The target is spectinomycin 9-adenylyltransferase from Bacillales.

Target sequence: MNQQVILDNVTCLLKEELSDSVIGIYLHGSMAMGCYNPTQSDIDILVIIREKQPIDIYKKIARKLINIEDKMNLIKGFELSIVMEAFADKFIYPTPFEFHYSSFHKEKYRTDENYFCGGYEDPDLAAHFVITYNRGIVLFGEQIKDVIKPIDKRYYIESIKSDIEDALEGITDNPIYFVLNLSRVLLYLKESVISSKKEAGEWALNLVPTEYKGVIAKCLAKYNNEVEYLNLSKITLLNYATYMLKEIEEITIQE

Starting nanobody sequence: EVQLVESGGGLVQAGGSLRLSCAASGFRVRLNNMDWYRQAPGKQRVVVASITKKGIKIYSNSVKGRFTISRDNAKNTVYLQMNSLKPEDTAVYYCAAYYNNDLEPARWYWGQGTQVTVSS

Here is the predicted structure of the unmutated complex.
């Protein structure tokens, strides 16, 4: 798998379909942070455009994204949002967007000509803007800091804390997700570092008591495709989640 | 194991209202994107409403303004409020999720469906 070929293909289709309207095409998330995993990671793209485009253009982009995913056998595929420049310059919460594509929408875009996810507002874009501002890569167009203005870090904190809200209920079904996201929240709260799940897990491995190092190490090994199966008991996962939630709560109270 | 169970269907006169419920188990509705589909007799199954994990609500043009999707995270349940019902809304309604946990590839999960019949 060649990451640059994927990025070249998506950049090319966006330039073709959006032409002069494109202000910037930005990579963010794990691929921008150097830790993309094809079985675990989305390919996260934020597109800033000058003005609204016809919905048919956005639908054509969705079909071209599907074609790239199918041809290149992408497992998680693209997570892509198109936002007008006005909302990158003057941030609004939740943020209006023109178009959104993800694996959730893929089959609906493929099979229903009337399906369209756009013209709504997305609270998650606050976090996407923060991540792009701090860790993003320019694929095409204007420099990130000339287009996207700094956003109050409260929005990022609320977004990442939202990811762990149901940790006790969900960790046994989604151990990698919660083990690594609990680490990511704790890392940000302790050190103000915007991190990937992999970076956060590696950080936490060096911080947590010895009894929890095994939980993190096993989740990292599975996340990195080093093992086929995750062998962790429910009680071990629940104890880890309880420990990390307590640490996060203590920091939150002190702040 | 993931299970989705619909309820609330029935027979109603045109102009009436129904509220469908989808009780989920084996995953958290707050953390997942959820859909309502419908299948009219002799037609393919089509999405009518979606709610993303972040709360974005998406509607097909045929139901926009008449249907409202919502969820109750405490009850782990998704709802479809259907107002101003038309005979064209007659269908089996399905709750659906495209869901992957960390341990298995993503796949579709469907409820058994609930019949809605709108008489003229």
């Amino acid at each position: 798998m060649n990451q640059q070929v994927i990025l070249d293909n998506v950049t090319c289709l966006l330039k073709e379909e959006l032409s002069d309207s494109v202000i910037g095409i930005y990579l963010h998330g794990s691929m921008a942070m150097g830790c993309y995993n094809p079985t675990q990671s989305d390919i996260d793209i934020l597109v800033i455009i000058r003005e609204k485009q016809p919905i048919d253009i956005y639908k054509k982009i969705a079909r071209k994204l599907i074609n790239i995913e199918d041809k290149m056998n992408l497992i998680k595929g693209f997570e892509l949002s198109i936002v007008m420049e006005a909302f990158a310059d003057k941030f609004i919460y939740p943020t209006p967007f023109e178009f959104h594509y993800s694996s959730f929408h893929k089959e609906k875009y493929r099979t229903d000509e009337n399906y369209f996810c756009g013209g709504y507002e997305d609270p998650d874009l606050a976090a996407h803007f923060v991540i792009t501002y701090n860790r993003g890569i320019v694929l095409f167009g204007e420099q990130i800091k000339d287009v996207i203005k700094p956003i109050d870090k409260r929005y990022y904190i609320e977004s990442i804390k939202s990811d762990i809200e149901d940790a006790l209920e969900g960790i046994t079904d989604n151990p990698i997700y919660f083990v690594l996201n609990l680490s990511r929240v704790l890392l940000y709260l302790k050190e103000s570092v915007i991190s990937s799940k992999k970076e956060a897990g590696e950080w936490a491995l060096n911080l947590v008591p010895t009894e929890y190092k095994g939980v993190i190490a096993k989740c990292l090994a599975k996340y990195n495709n080093e093992v086929e199966y995750l062998n962790l008991s429910k009680i071990t996962l629940l104890n880890y989640a309880t420990y990390m939630l307590k640490e996060i709560e203590e920091i939150t109270i002190q702040e | 194991e993931v299970q989705l169970v619909e309820s609330g269907g029935g027979l109603v006169q045109a102009g009436g209202s129904l509220r469908l419920s989808c009780a989920a188990s084996g995953f958290r509705v707050r953390l997942n994107n959820m859909d309502w589909y419908r299948q009219a007799p002799g037609k393919q199954r089509v999405v009518v409403a979606s709610i993303t994990k972040k709360g974005i609500k998406i509607y097909s043009n045929s139901v926009k303004g008449r249907f409202t999707i919502s969820r109750d995270n405490a009850k782990n349940t998704v709802y479809l409020q259907m107002n101003s019902l038309k005979p064209e809304d007659t269908a089996v309604y399905y709750c659906a999720a495209y869901y992957n946990n960390d341990l298995e590839p993503a796949r579709w999960y469907w409820g058994q469906g609930t019949q809605v019949t709108v008489s003229s």

All structures and binding effects here are model predictions, so experiments might show something different.

The first variant carried N33D in the nanobody's CDR1, where Asn33 rested against the target's Phe104. Predicted binding improved greatly over the starting design, and this variant became the current lead. Asp33 still lay against Phe104, while the binder's Arg28, Ile58 and Leu103 picked up contacts with the target's Gly170, Tyr115 and Lys222, respectively. The local contact did not explain so large a gain, though a negative charge may have suited a helix that also bears the target's Lys108.

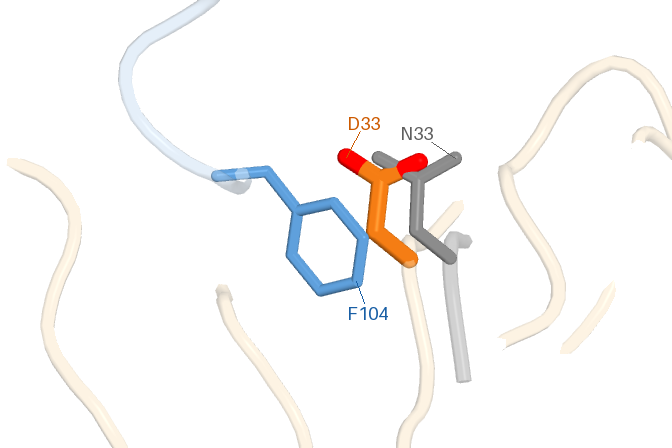
N33D beside the target's Phe104, with the old side chain in gray, the new one in orange and target residues in blue. Dashes in these pictures mark polar contacts in a single prediction; some don't hold up in repeat predictions, and the text doesn't count them.

Next came I58W in CDR2, where Ile58 sat against the target's Tyr115, Cys117 and Tyr120. Placed in the current lead, this replacement seemed unfavorable to modelled binding. Trp58 kept Tyr115 and made a hydrogen bond to the backbone of the target's Phe116, but lost Cys117 and Tyr120. The binder's Ile56 lost Tyr120 too. The broad, rigid ring probably fitted this patch less well than a compact aliphatic side chain.

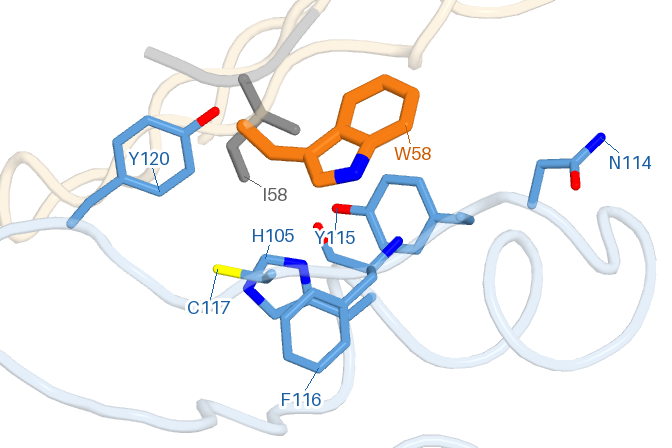
I58W with the target's Tyr115, Phe116, Cys117 and Tyr120.

D33F put an aromatic ring where Asp33 touched the target's Phe104. It was likely a large setback for binding. Phe33 also touched Phe104, and the binder's Ser50 gained a hydrogen bond to the target's Lys108, so lost contacts were not the explanation. Pairing two rings can look attractive, but this position apparently preferred a small, negatively charged side chain.

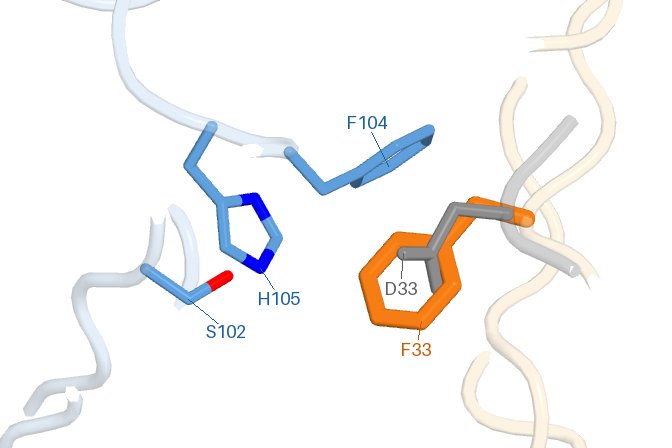
D33F with the target's Ser102, Phe104 and His105.

In CDR2, S50E replaced a serine that also leaned on the target's Phe104. Computed binding deteriorated relative to the current lead. Glu50 kept Phe104, formed a salt bridge with the target's Lys108, and both touched and hydrogen-bonded to its Tyr115, which lost contact with the binder's Ile58. The new bonds may not have repaid the cost of crowding a longer acid near the binder's Asp33 and Asp35, the latter already paired with Lys108.

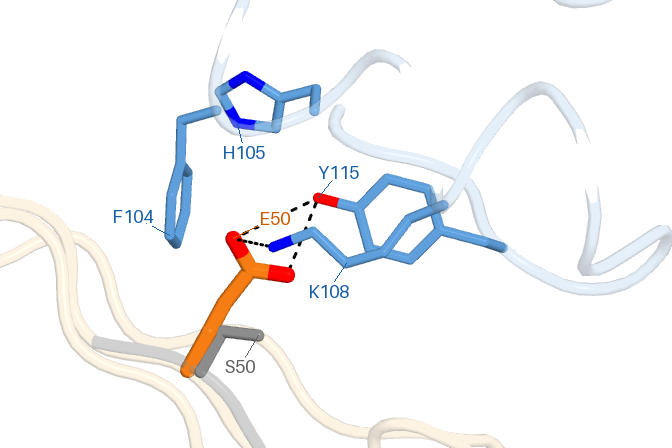
S50E with the target's Phe104, His105, Lys108 and Tyr115.

L103W enlarged a CDR3 leucine that lay against the target's Lys222. In the current lead, it appeared to hurt predicted binding. Trp103 left Lys222 for the target's Asp173, Pro175 and Leu230, and hydrogen-bonded to the backbone at Thr172 and Asp173. Meanwhile, the binder's Tyr98 lost its packing against the target's Ser103. Accommodating the big ring may have disturbed a more valuable part of the loop.

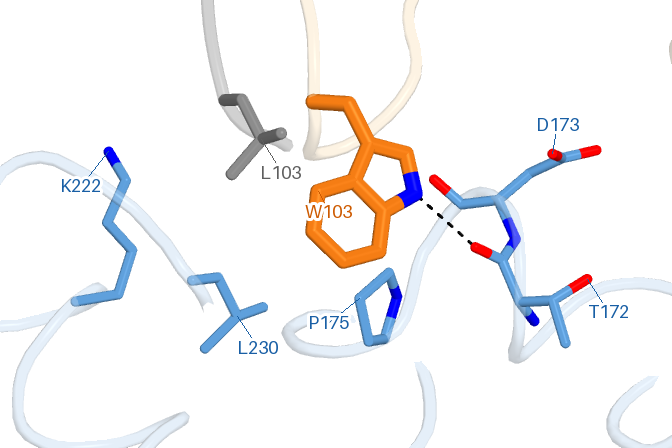
L103W with the target's Thr172, Asp173, Pro175, Lys222 and Leu230.

Also in CDR3, N101Y replaced an asparagine that only grazed the target's Asp173 and Asn174. The prediction was an improvement, and this variant became the current lead. Tyr101 settled against the target's Tyr177. The binder's Asn100 traded a backbone hydrogen bond with the target's Asn174 for a hydrogen bond to its Lys76, and the binder's Leu103 reached the target's Gln40 and Ile176. The benefit plausibly came from the ring's larger surface together with a reseated loop.

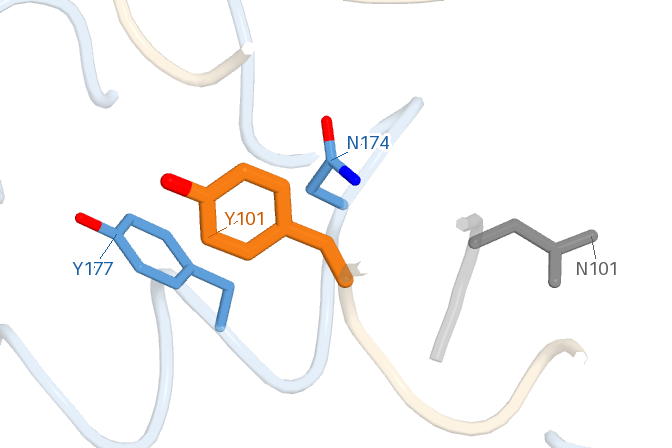
N101Y with the target's Asn174 and Tyr177, the old binder overlaid on the new pose.

G26S added a small side chain in CDR1, where Gly26 just brushed the target's Asp173. Predicted binding held steady, and the current lead kept its glycine. Ser26 made equally little contact with Asp173, while the binder's Val47 slipped away from the target's Tyr115. Position 26 was probably too peripheral for such a small change to matter.

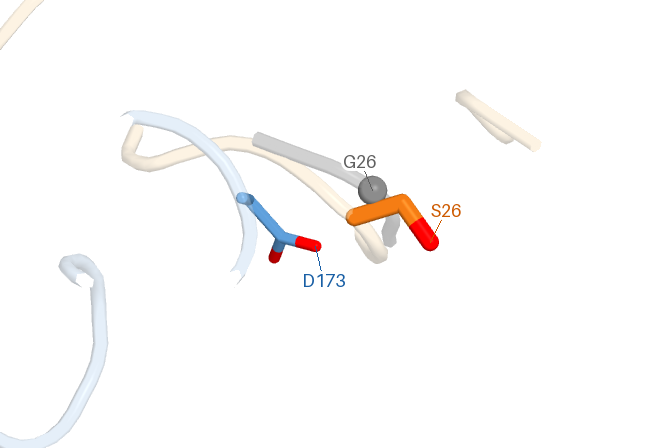
G26S beside the target's Asp173.

N100E changed the CDR3 asparagine that hydrogen-bonded to the target's Lys76. The replacement seemed inconsequential for modelled binding and was not kept. Glu100 made a salt bridge with Lys76 and a backbone hydrogen bond to the target's Asn174. Among other shifts, the binder's Asp102 gained the target's Pro175, while Tyr101 lost the target's Tyr177. Gains and losses may simply have cancelled.

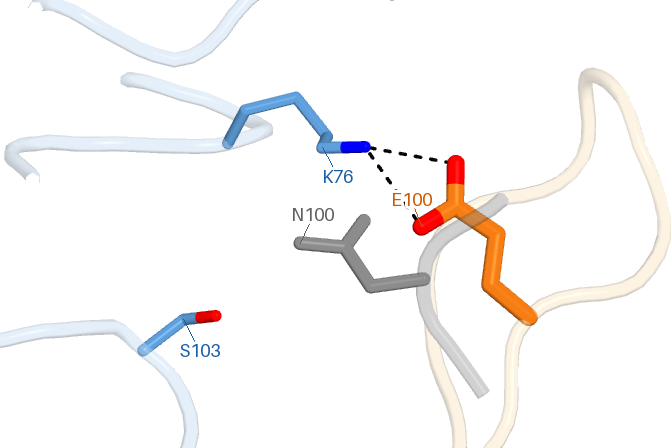
N100E with the target's Lys76 and Ser103.

R30F removed a CDR1 arginine that hydrogen-bonded to the target's backbone at Ser162 and Asp163, lay along Glu165 and Asp166, and formed a salt bridge with Asp166. For binding it was likely a wash, and the current lead was unchanged. Phe30 retained only the contact with Glu165. The arginine's polar bonds evidently added little on balance, perhaps because water could satisfy the same groups about as well.

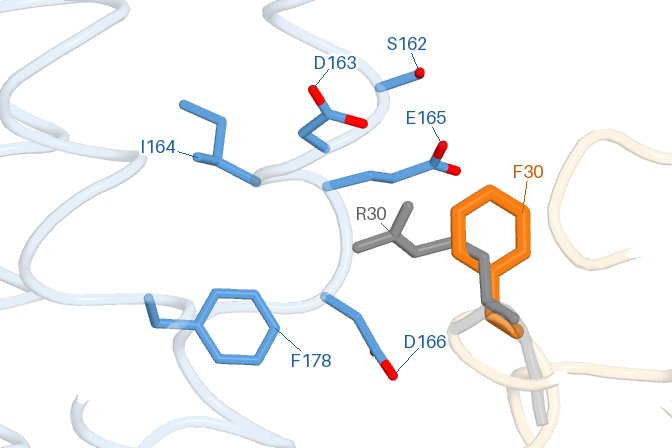
R30F with the target's Ser162, Asp163, Glu165 and Asp166.

Y98T shortened a CDR3 tyrosine that rested on the target's Ser103 and Phe104 and hydrogen-bonded to Ser103. Predicted binding deteriorated sharply against the current lead. Thr98 still touched Phe104 but lost Ser103 altogether, and other losses included the bond between the binder's Asn100 and the target's Lys76. Threonine has a hydroxyl too, but probably lacked the reach and flat surface needed to seat CDR3 on this helix.

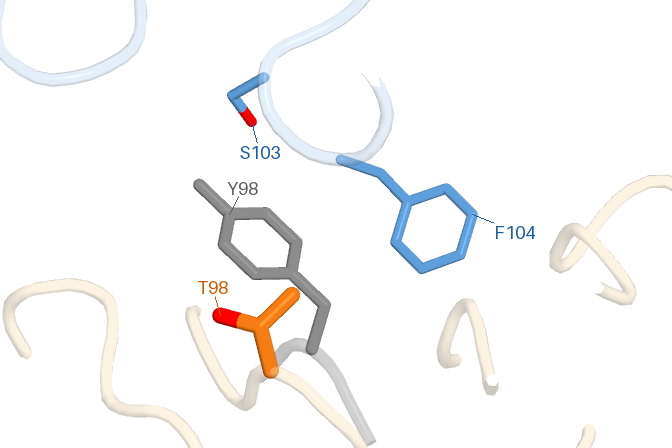
Y98T with the target's Ser103 and Phe104.

R28D reversed a charge in CDR1, where Arg28 formed a salt bridge with the target's Asp166 and lay across Glu169 and Gly170. Added to the current lead, it looked unfavorable to computed binding. Asp28 found no lasting partner on the target. The short acid presumably could not span the gap and was repelled by this acidic stretch.

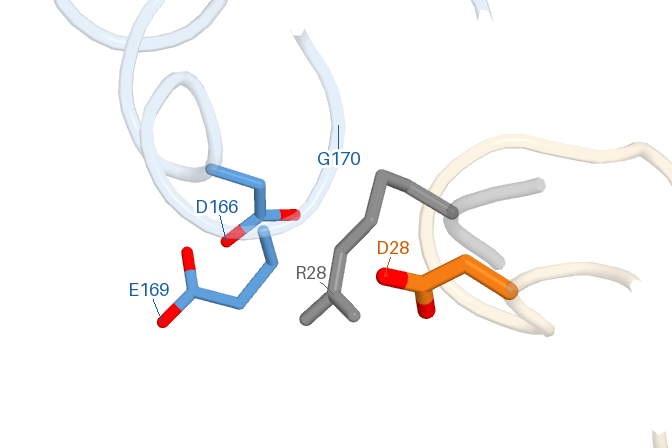
R28D with the target's Asp166, Glu169 and Gly170.

I58N put a polar side chain where Ile58, in CDR2, met the target's Tyr115, Cys117 and Tyr120. It was predicted to be a setback. Asn58 kept Cys117 and Tyr120 and hydrogen-bonded to the backbone of the target's Phe116, but lost Tyr115, and the binder's Ile56 again lost Tyr120. As with tryptophan, a new hydrogen bond apparently could not make up for poorer hydrophobic packing.

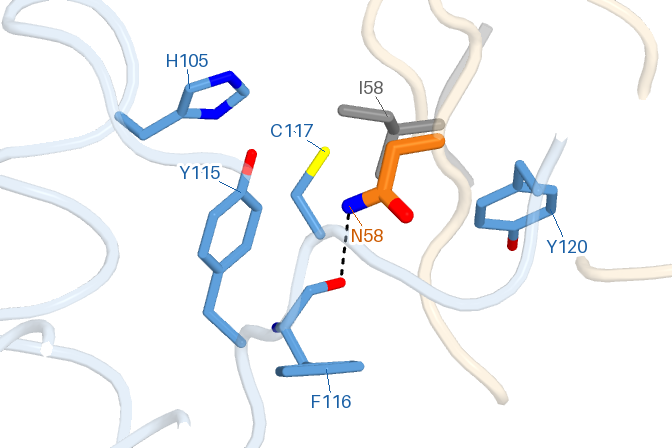
I58N with the target's Tyr115, Phe116, Cys117 and Tyr120.

Nearby in CDR2, I56M replaced an isoleucine that touched the target's Phe97, Tyr120 and Asp122. Modelled binding improved, making this variant the current lead. Met56 kept Phe97 and Asp122 and exchanged Tyr120 for Cys117. The binder's Lys54 gained hydrogen bonds to the target's Ser162 and the backbone of Ser159, although it lost its salt bridge to Asp124, as the binder's Arg30 did to Asp166. Flexible, unbranched methionine may have let the loop settle more comfortably.

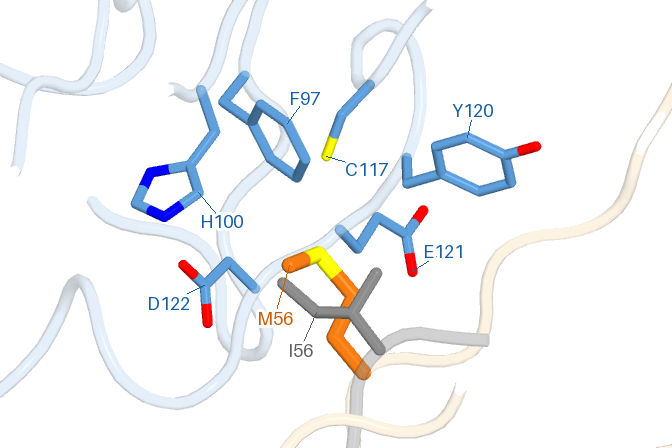
I56M with the target's Phe97, Cys117, Tyr120 and Asp122.

L103E placed an acid in CDR3, where Leu103 now touched the target's Gln40 and Lys222. It seemed to make little difference to predicted binding, so leucine stayed. Glu103 made a backbone hydrogen bond to Gln40 and rested against the target's Ile176. Taken with L103W, this suggested that bulk mattered more here than hydrophobicity.

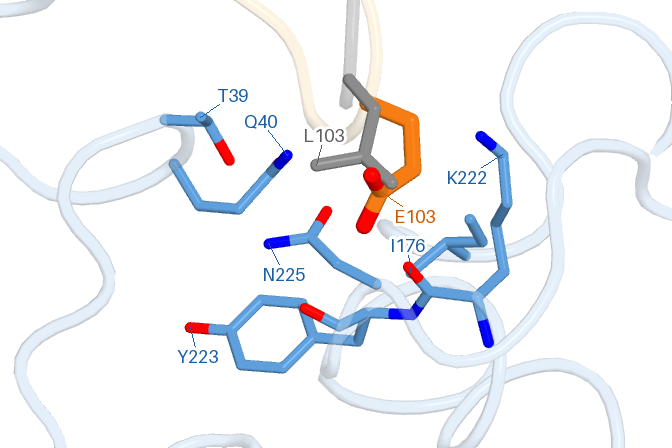
L103E with the target's Gln40, Ile176 and Lys222.

Y59I changed a CDR2 tyrosine whose backbone hydrogen-bonded to the target's Tyr120. The computed result was a wash, and the replacement was not carried forward. Ile59 lost that bond and only skimmed Tyr120, which suggested that neither the bond nor the tyrosine ring contributed much.

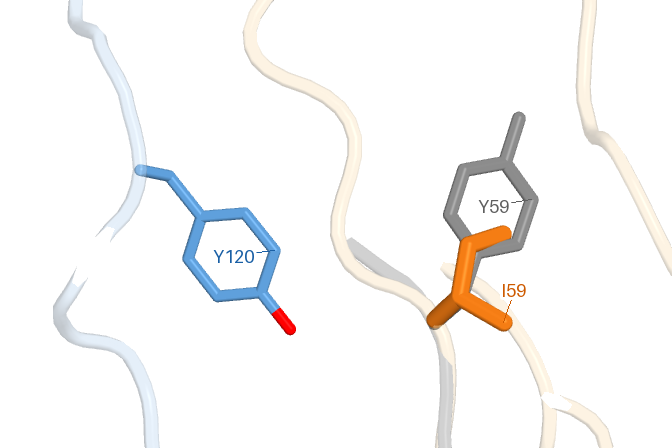
Y59I beside the target's Tyr120.

The best design overall combined N33D, N101Y and I56M. It was predicted to bind far better than the starting design, and its interface was modelled with confidence.

Final nanobody sequence: EVQLVESGGGLVQAGGSLRLSCAASGFRVRLNDMDWYRQAPGKQRVVVASITKKGMKIYSNSVKGRFTISRDNAKNTVYLQMNSLKPEDTAVYYCAAYYNYDLEPARWYWGQGTQVTVSS

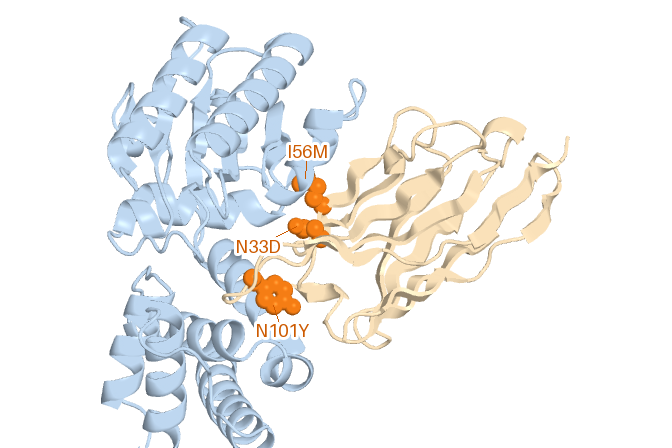
The whole final complex, with the target in pale blue, the binder in pale orange and side chains that differ from the start as orange spheres.

Above all, the predictions favored a close fit around the target's Ser103 and Phe104, where the largest effects arose. That meant a small acid at binder position 33 and a tyrosine at 98. Beside them, serine did better than glutamate at 50, and the binder's Asp35, which was never varied, paired with the target's Lys108.

Elsewhere, the predictions favored methionine at binder position 56 and isoleucine at 58, two nonpolar side chains covering the target's Phe97, Cys117 and Tyr120. They also favored a long, positive arginine at 28, facing the target's Asp166 and Glu169, and tyrosine at 101, which in the final model lay against the target's Asn174 rather than Tyr177. Binder positions 26, 30, 59 and 100 each tolerated the one replacement tried, and 103 accepted glutamate.

The choices to avoid in the binder were bulky rings at 33, 58 and 103, acids at 28 and 50, and short polar side chains at 58 and 98. Extra hydrogen bonds and salt bridges were a poor guide on their own, since several variants gained them while losing existing packing and were predicted to bind worse.